Student: The target is a KTSC domain-containing protein from Chitinophagaceae: MEQTFELLVDKVPYRVTAEPFSFNEETRYRVTYNGGDDHIFYYDPSLGRLAPIDDDAGTMPDSLEVAIAERLQGKR

The starting antibody Fv, its heavy (HC) and light (LC) chains each numbered sequentially, is: VH: EVQLVQSGAEVKKPGESLRISCKGSGYTFTNSYITWVRQMPGKGLEWMGRINPGSSNTNYSPSFQGHVTISADKSISTAYLQWSSLKASDTAMYYCARSESPDDIFLDYWGQGTLVTVSS VL: DIQMTQSPSSLSASVGDRVTITCRASQSIRSFLNWYQQKPGKAPKLLIYAASNLESGVPSRFSGSGSGTDFTLTISSLQPEDFATYYCQQTYNSPSWTFGQGTKVEIK

Here is the predicted structure of the unmutated complex.
């Protein structure tokens, strides 16, 4: 189910939309923030959390990536 | 060190095409959106649109959708603003801008501007 | 689109005056608001981002406040280099981020 939430990361506000979808029997998230490109988040076993797949959408700061992962996983 | 250098002033007639450029240096060009801002003579700032040079994803203000084309050539770190048919009302200063932030929610680096004059 | 209305459109002030410029959004934009300064013949310069955060290198006499629909830029003691036009910008409703119409601060 699509979620929309706001984060404050390093004093910068972000409007984040995350849409879950199924890929090979696992849940992934199509994440956008501030109307930007889609970032696909999946569970990365090496990090032990959700993380974005490398793609053409560009990079995001580690602090924002972690904040989004924490929110989607209910860790706040 | 971060610089946005725009192409020079243009004098054109209505109906002519035009492409102006914005070259970025001092940062990884594909890590930031390039935003275009119009300022008509004696008027305020107008957000026109932006492009992610890495993905080519482009967002337009409704006021400019279909009137201008924003594009980029990441191999030469350059963004473009283009008209297929200029109008006299396109006479304005055009700025490109970018942000240190990942999604340009504020614009802390600006080009010097390109004056476009469209008159008969 | 979210409409941004600045008040006043222009004002005259003396060096040392406290100057207050307001910006009102047609709907809540939370804290997604920036302030820019523009001098004649120059590109705009970012002063304040996210309503109240001072950009690096901007003098501390500049401050921003507000959230929701009503925002204020304050110059605590106006200096000669502060005579310029000031713009607010909302970045809440992408992709159509809009500027206010500007406030010109002139020498009295």
């Amino acid at each position: 189910m699509e979620q929309t939430f706001e984060l404050l990361v390093d004093k910068v506000p972000y409007r984040v939309t995350a849409e879950p979808f199924s890929f090979n029997e696992e849940t992934r998230y199509r994440v956008t923030y501030n109307g930007g490109d889609d970032h696909i988040f999946y569970y990365d076993p090496s990090l032990g959390r959700l993380a974005p797949i490398d793609d053409d959408a560009g990079t995001m700061p580690d602090s924002l990536e972690v904040a989004i992962a924490e929110r989607l996983q209910g860790k706040r | 060190e971060v610089q946005l250098v725009q192409s020079g002033a243009e004098v054109k007639k209505p109906g002519e095409s035009l492409r102006i450029s914005c070259k970025g240096s001092g940062y990884t060009f594909t890590n930031s959106y390039i935003t275009w801002v119009r300022q008509m003579p004696g008027k305020g700032l107008e957000w026109m649109g932006r492009i992610n040079p890495g993905s080519s994803n482009t967002n337009y203000s409704p006021s400019f959708q279909g009137h201008v084309t924003i594009s980029a050539d990441k191999s030469i770190s350059t963004a473009y603003l283009q008209w297929s048919s200029l109008k006299a009302s396109d006479t304005a200063m055009y700025y490109c801008a970018r942000s240190e932030s990942p999604d340009d929610i504020f614009l802390d680096y600006w080009g010097q501007g390109t004056l476009v004059t469209v008159s008969s | 689109d979210i409409q941004m209305t600045q008040s006043p459109s222009s004002l005259s002030a003396s060096v040392g005056d406290r100057v207050t410029i307001t910006c009102r959004a047609s709907q809540s934009i939370r804290s997604f608001l920036n302030w820019y300064q523009q001098k004649p013949g120059k590109a705009p310069k970012l002063l304040i981002y996210a309503a109240s955060n001072l950009e690096s290198g901007v003098p501390s006499r500049f401050s921003g406040s507000g959230s929701g629909t009503d925002f204020t830029l304050t110059i605590s003691s106006l200096q000669p280099e502060d005579f310029a036009t000031y713009y607010c910008q909302q970045t809440y409703n992408s992709p159509s981020w809009t500027f206010g119409q500007g406030t010109k601060v002139e020498i009295k």

Tutor: All structures and binding effects here are computed predictions, not measurements.

Student: Does LC Y to K at position 92, with S to I at position 94, improve binding over our starting template?

Tutor: No, predicted binding declines sharply. In the template, LC Y92 lies against target R15 and hydrogen-bonds to it through its own backbone, while LC S94 bonds to the backbone of target G35. The mutant cannot be placed reliably. Lysine may repel R15, but either substitution could be responsible.

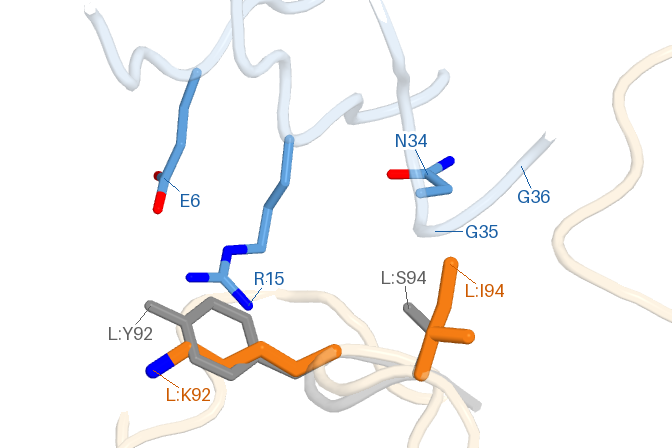
LC Y to K at position 92 and S to I at position 94, overlaid on the template pose near target R15 and G35, with old side chains gray, new ones orange and target residues blue. Only one of the repeated predictions is pictured each time, with dashes for its possible hydrogen bonds; the text follows the consensus of the predictions, so the two can differ.

Student: Would binding be better or worse after LC F to W at position 32 and N to Y at position 93?

Tutor: Much worse, the prediction says. LC F32 rests on target P13, Y14 and R15, whereas LC N93 only grazes R15. No dependable pose emerges. Tryptophan may be too bulky, though its effect is not isolated.

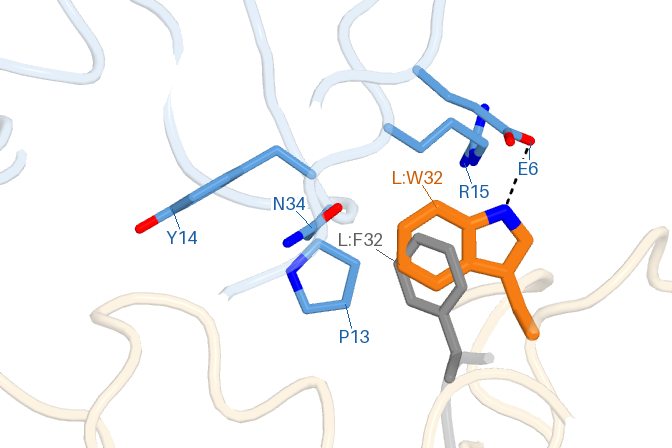
LC F to W at position 32, with target P13, Y14 and R15.

Student: How does LC F to Y at position 32 affect recognition?

Tutor: Predicted recognition suffers greatly, and the binding mode becomes uncertain. Tyrosine adds only a hydroxyl, so I infer that the ring's seat on target P13, Y14 and R15 has little tolerance for extra size or polarity.

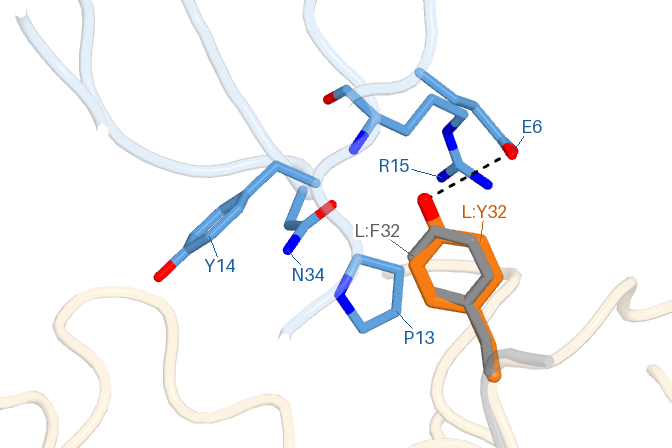
LC F to Y at position 32, with target P13, Y14 and R15.

Student: Is binding lost with LC F to L at position 32 and W to S at position 97?

Tutor: Yes, modelled binding declines steeply, with no trustworthy pose. Leucine is hydrophobic but lacks the flat ring that meets the target strand. LC W97 only brushes target N34, yet replacing it could also unsettle the antibody's loops.

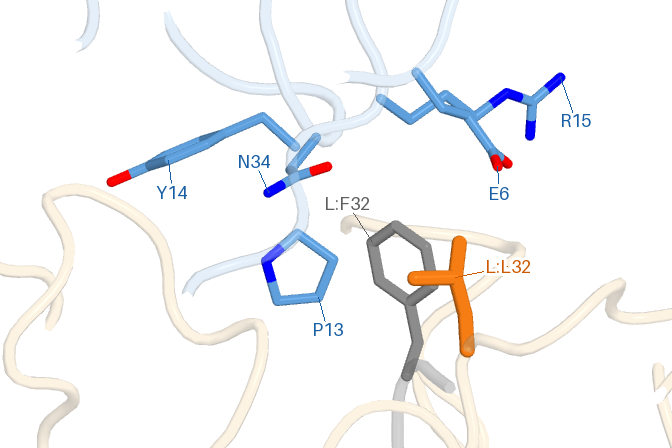
LC F to L at position 32, with target P13, Y14 and R15.

Student: Is HC N to I at position 59 affinity-enhancing, affinity-reducing or neutral?

Tutor: Strongly affinity-reducing, as computed. HC N59 hardly reaches target G35, and the mutant has no reliable placement, so the contacts do not explain a loss this large.

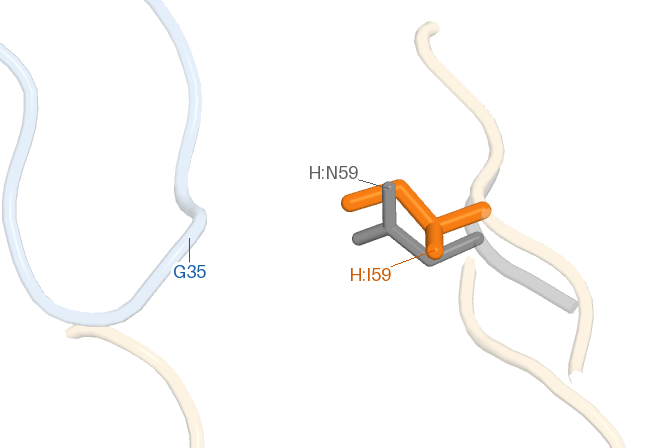
HC N to I at position 59, with target G35.

Student: Compared with the template, does LC F to S at position 32 improve binding?

Tutor: No, predicted binding falls heavily and the pose is unresolved. Small, polar serine presumably cannot replace the broad surface that phenylalanine lays against target P13, Y14 and R15.

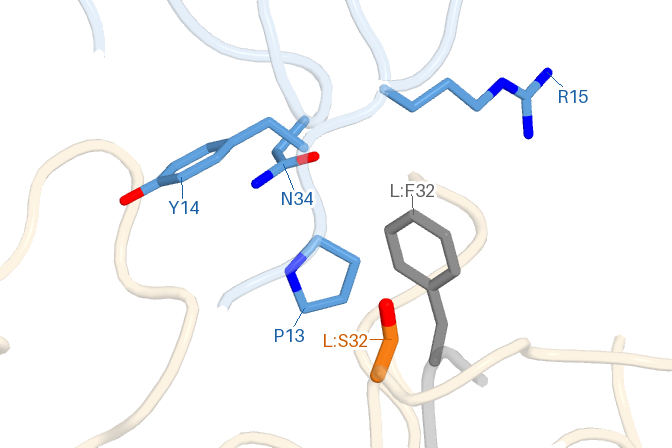
LC F to S at position 32, with target P13, Y14 and R15.

Student: Would the antibody bind better or worse after LC Y to Q at position 49?

Tutor: Worse, by prediction. This framework tyrosine only skims target K11 and V12, and the glutamine's contacts are uncertain. The ring might support neighbouring loops, but its light contacts explain little.

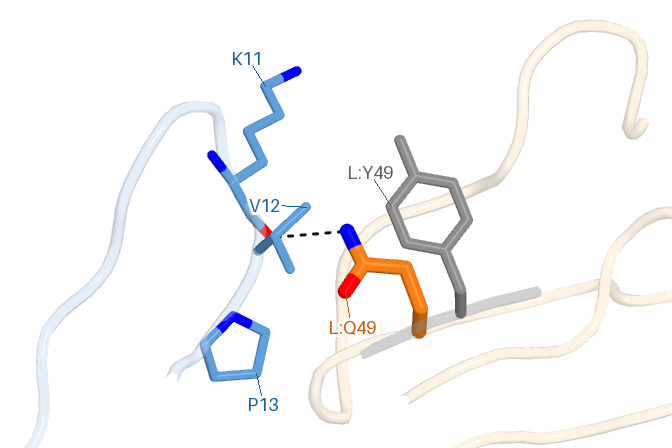
LC Y to Q at position 49, with target K11, V12 and P13.

Student: What happens to recognition with HC G to P at position 54 and LC F to T at position 32?

Tutor: It is expected to suffer badly, and no convincing complex emerges. Threonine removes the ring that covers the target strand. HC G54 has only marginal contact with target D56, but proline could strain its loop. The effects cannot be separated.

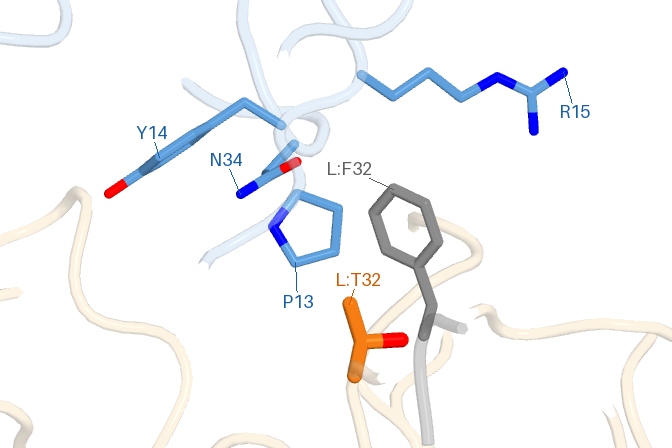
LC F to T at position 32, with target P13, Y14 and R15.

Student: Is binding lost with HC S to R at position 55?

Tutor: Yes, predicted binding declines. HC S55 hydrogen-bonds to target D37, while the mutant has no clear pose. Arginine's charge suits an aspartate, but it is probably too long to reproduce serine's close bond.

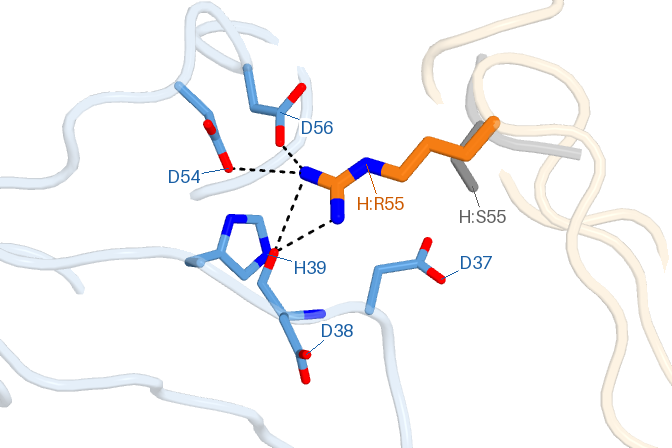
HC S to R at position 55, with target D37, D38 and D56.

Student: How would you classify LC N to Y at position 53 with Y to H at position 92?

Tutor: Markedly affinity-reducing in the model. In the template, LC N53 leans on target K11 and LC Y92 on target R15; the new contacts are unresolved. Crowding near K11 or poorer packing on R15 could each contribute.

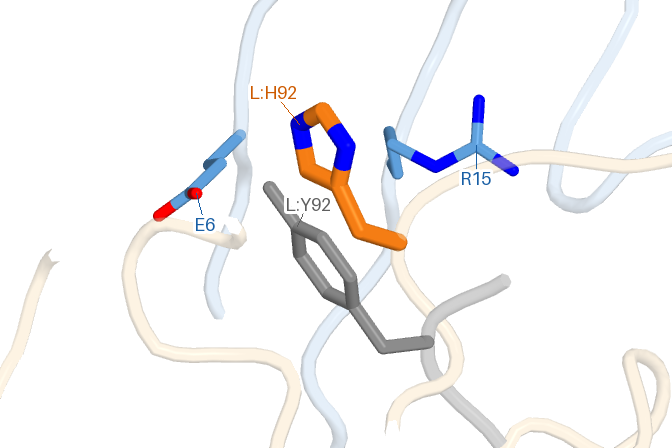
LC Y to H at position 92, with target E6 and R15.

Student: Does HC N to S at position 31, with LC S to Y at position 31, improve on the template?

Tutor: Yes, predicted binding improves. LC S31 has no lasting target contact, but the tyrosine reaches target L8 and P13. The HC substitution merely gives up a faint touch on target T59. Covering nonpolar surface plausibly helps, although neither substitution is tested alone. Both enter the template.

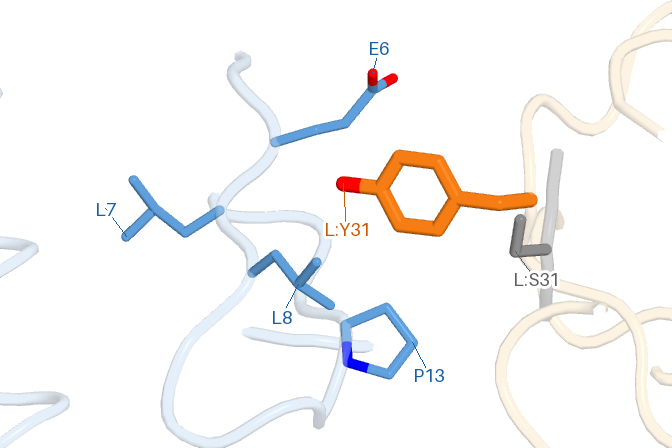
LC S to Y at position 31, with target L8 and P13.

Student: Is binding better or worse after HC N to R at position 52 and LC F to D at position 32?

Tutor: Far worse, as modelled, with no credible pose. HC N52 hydrogen-bonds to target D37, and LC F32 now contacts target E6 as well as P13, Y14 and R15. Arginine may disrupt that bond, while aspartate replaces a ring with negative charge near E6.

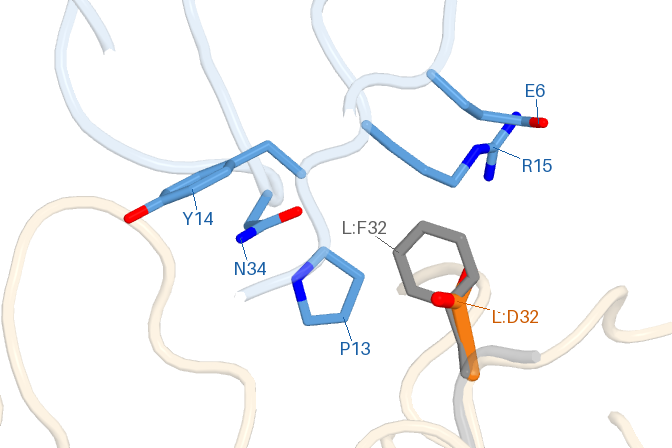
LC F to D at position 32, overlaid on the template pose near target E6, P13, Y14 and R15.

Student: Help me understand how LC R to Y at position 30 and Y to L at position 31 affect recognition.

Tutor: Predicted recognition improves. LC R30's salt bridge to target E6 gives way to tyrosine packing against E6 and P13, and LC L31 keeps the contacts with target L8 and P13. Elsewhere, HC Y33 loses a hydrogen bond to target D37, and packing lapses between HC F106 and target V12, and between LC W97 and target N34. A better fit around P13 may outweigh these losses. The template takes both substitutions.

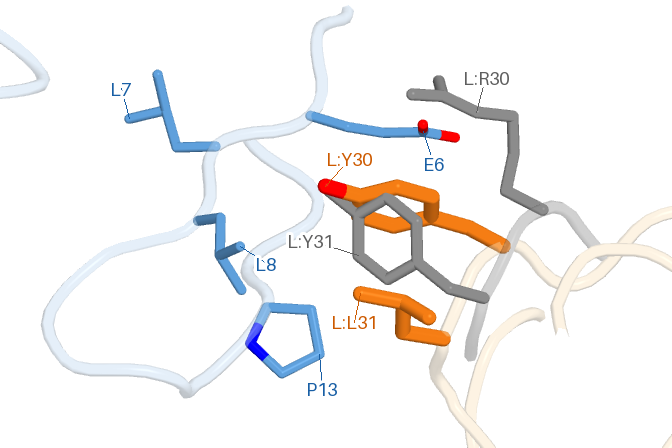
LC R to Y at position 30 and Y to L at position 31, with target E6, L8 and P13.

Student: Is binding lost with HC D to S at position 103?

Tutor: No, a large gain is predicted. The aspartate presses against target Y14, Y33 and N34 and hydrogen-bonds to N34. Serine keeps the Y14 contact and bonds to N34 through its own backbone, while HC Y33 loses its bond to the backbone of target D37. The contacts alone do not explain the gain; perhaps serine avoids the cost of stripping water from a partly buried charge. This mutant becomes the template.

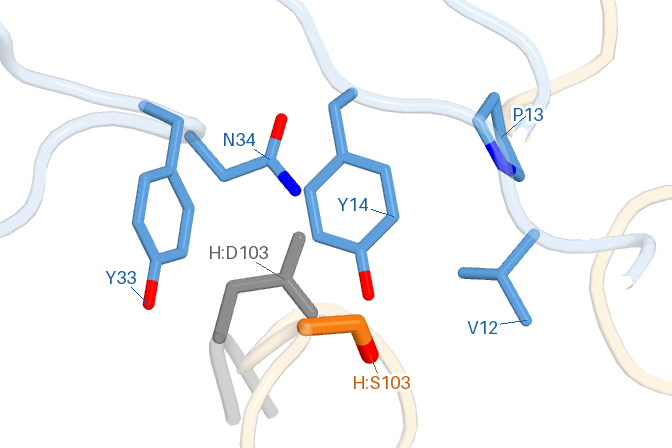
HC D to S at position 103, with target Y14, Y33 and N34.

Student: Classify HC R to D at position 50 with LC L to F at position 31.

Tutor: Severely affinity-reducing, by prediction, with no settled pose. HC R50 donates hydrogen bonds to the backbone of target N34 and G35, which an aspartate side chain cannot do. LC L31 sits on target L8 and P13, where tyrosine also fits, so I suspect the charge reversal more, without proof.

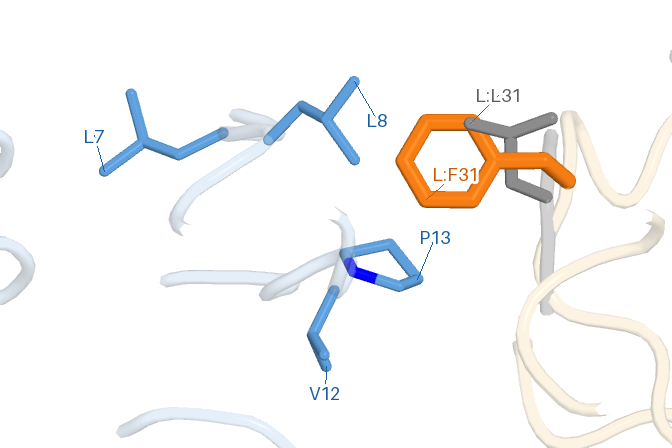
LC L to F at position 31, overlaid on the template pose near target L8 and P13.

Student: Does LC F to G at position 32, with Y to S at position 92, improve binding?

Tutor: No, computed binding drops far below the template's. Glycine makes no stable contact in place of the ring on target P13, Y14 and R15. LC S92 bonds to R15 through its own backbone, but loses tyrosine's hydrogen bond to target E6 and its packing on E6 and R15. HC Y33 regains its bond to the backbone of target D37, apparently too little compensation.

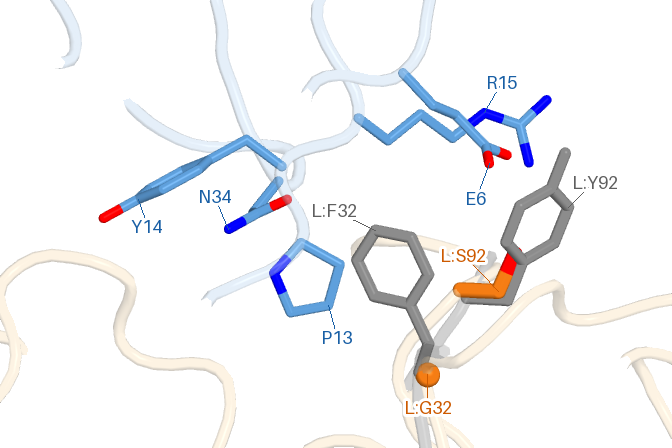
LC F to G at position 32 and Y to S at position 92, with target E6, P13, Y14 and R15.

Student: Would binding be better or worse after LC A to G at position 50?

Tutor: Neither, it is predicted to be similar. Alanine rests against target P13 and glycine scarcely reaches it, suggesting that the methyl group contributes little. The template keeps alanine.

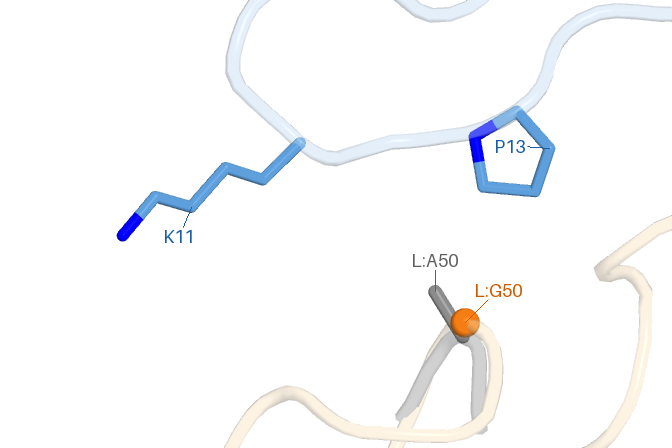
LC A to G at position 50, with target K11 and P13.

Student: Which design is best overall?

Tutor: The template carrying HC S31 and S103 with LC Y30 and L31. Its interface is confidently modelled, and its predicted binding is far better than the starting design's: VH: EVQLVQSGAEVKKPGESLRISCKGSGYTFTSSYITWVRQMPGKGLEWMGRINPGSSNTNYSPSFQGHVTISADKSISTAYLQWSSLKASDTAMYYCARSESPSDIFLDYWGQGTLVTVSS VL: DIQMTQSPSSLSASVGDRVTITCRASQSIYLFLNWYQQKPGKAPKLLIYAASNLESGVPSRFSGSGSGTDFTLTISSLQPEDFATYYCQQTYNSPSWTFGQGTKVEIK

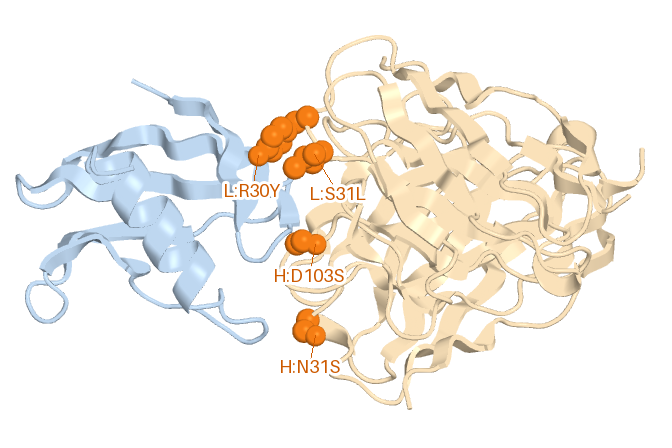
The final complex, with the target pale blue, the antibody pale orange and side chains that differ from the start as orange spheres.

Student: What does this target want from a binder?

Tutor: Along the target's strands, the predictions favor aromatic and nonpolar packing: LC Y30 on E6 and P13, LC L31 on L8 and P13, LC F32 on P13, Y14 and R15, and LC Y92 on E6 and R15. HC I105 and P102 add packing on target P13 and P61, respectively.

At the target's loop, they favor hydrogen-bond donors: HC R50 for the backbone of N34 and G35, and the short, polar HC N52, S55 and N57 for D37. Beside target Y14 and N34, small, neutral serine is preferred to aspartate at HC position 103.

They argue against replacing LC F32, even with tyrosine, and against arginine at HC position 55. Light contact is no guarantee that a position is free to change, so they also favor keeping HC N59 and LC Y49.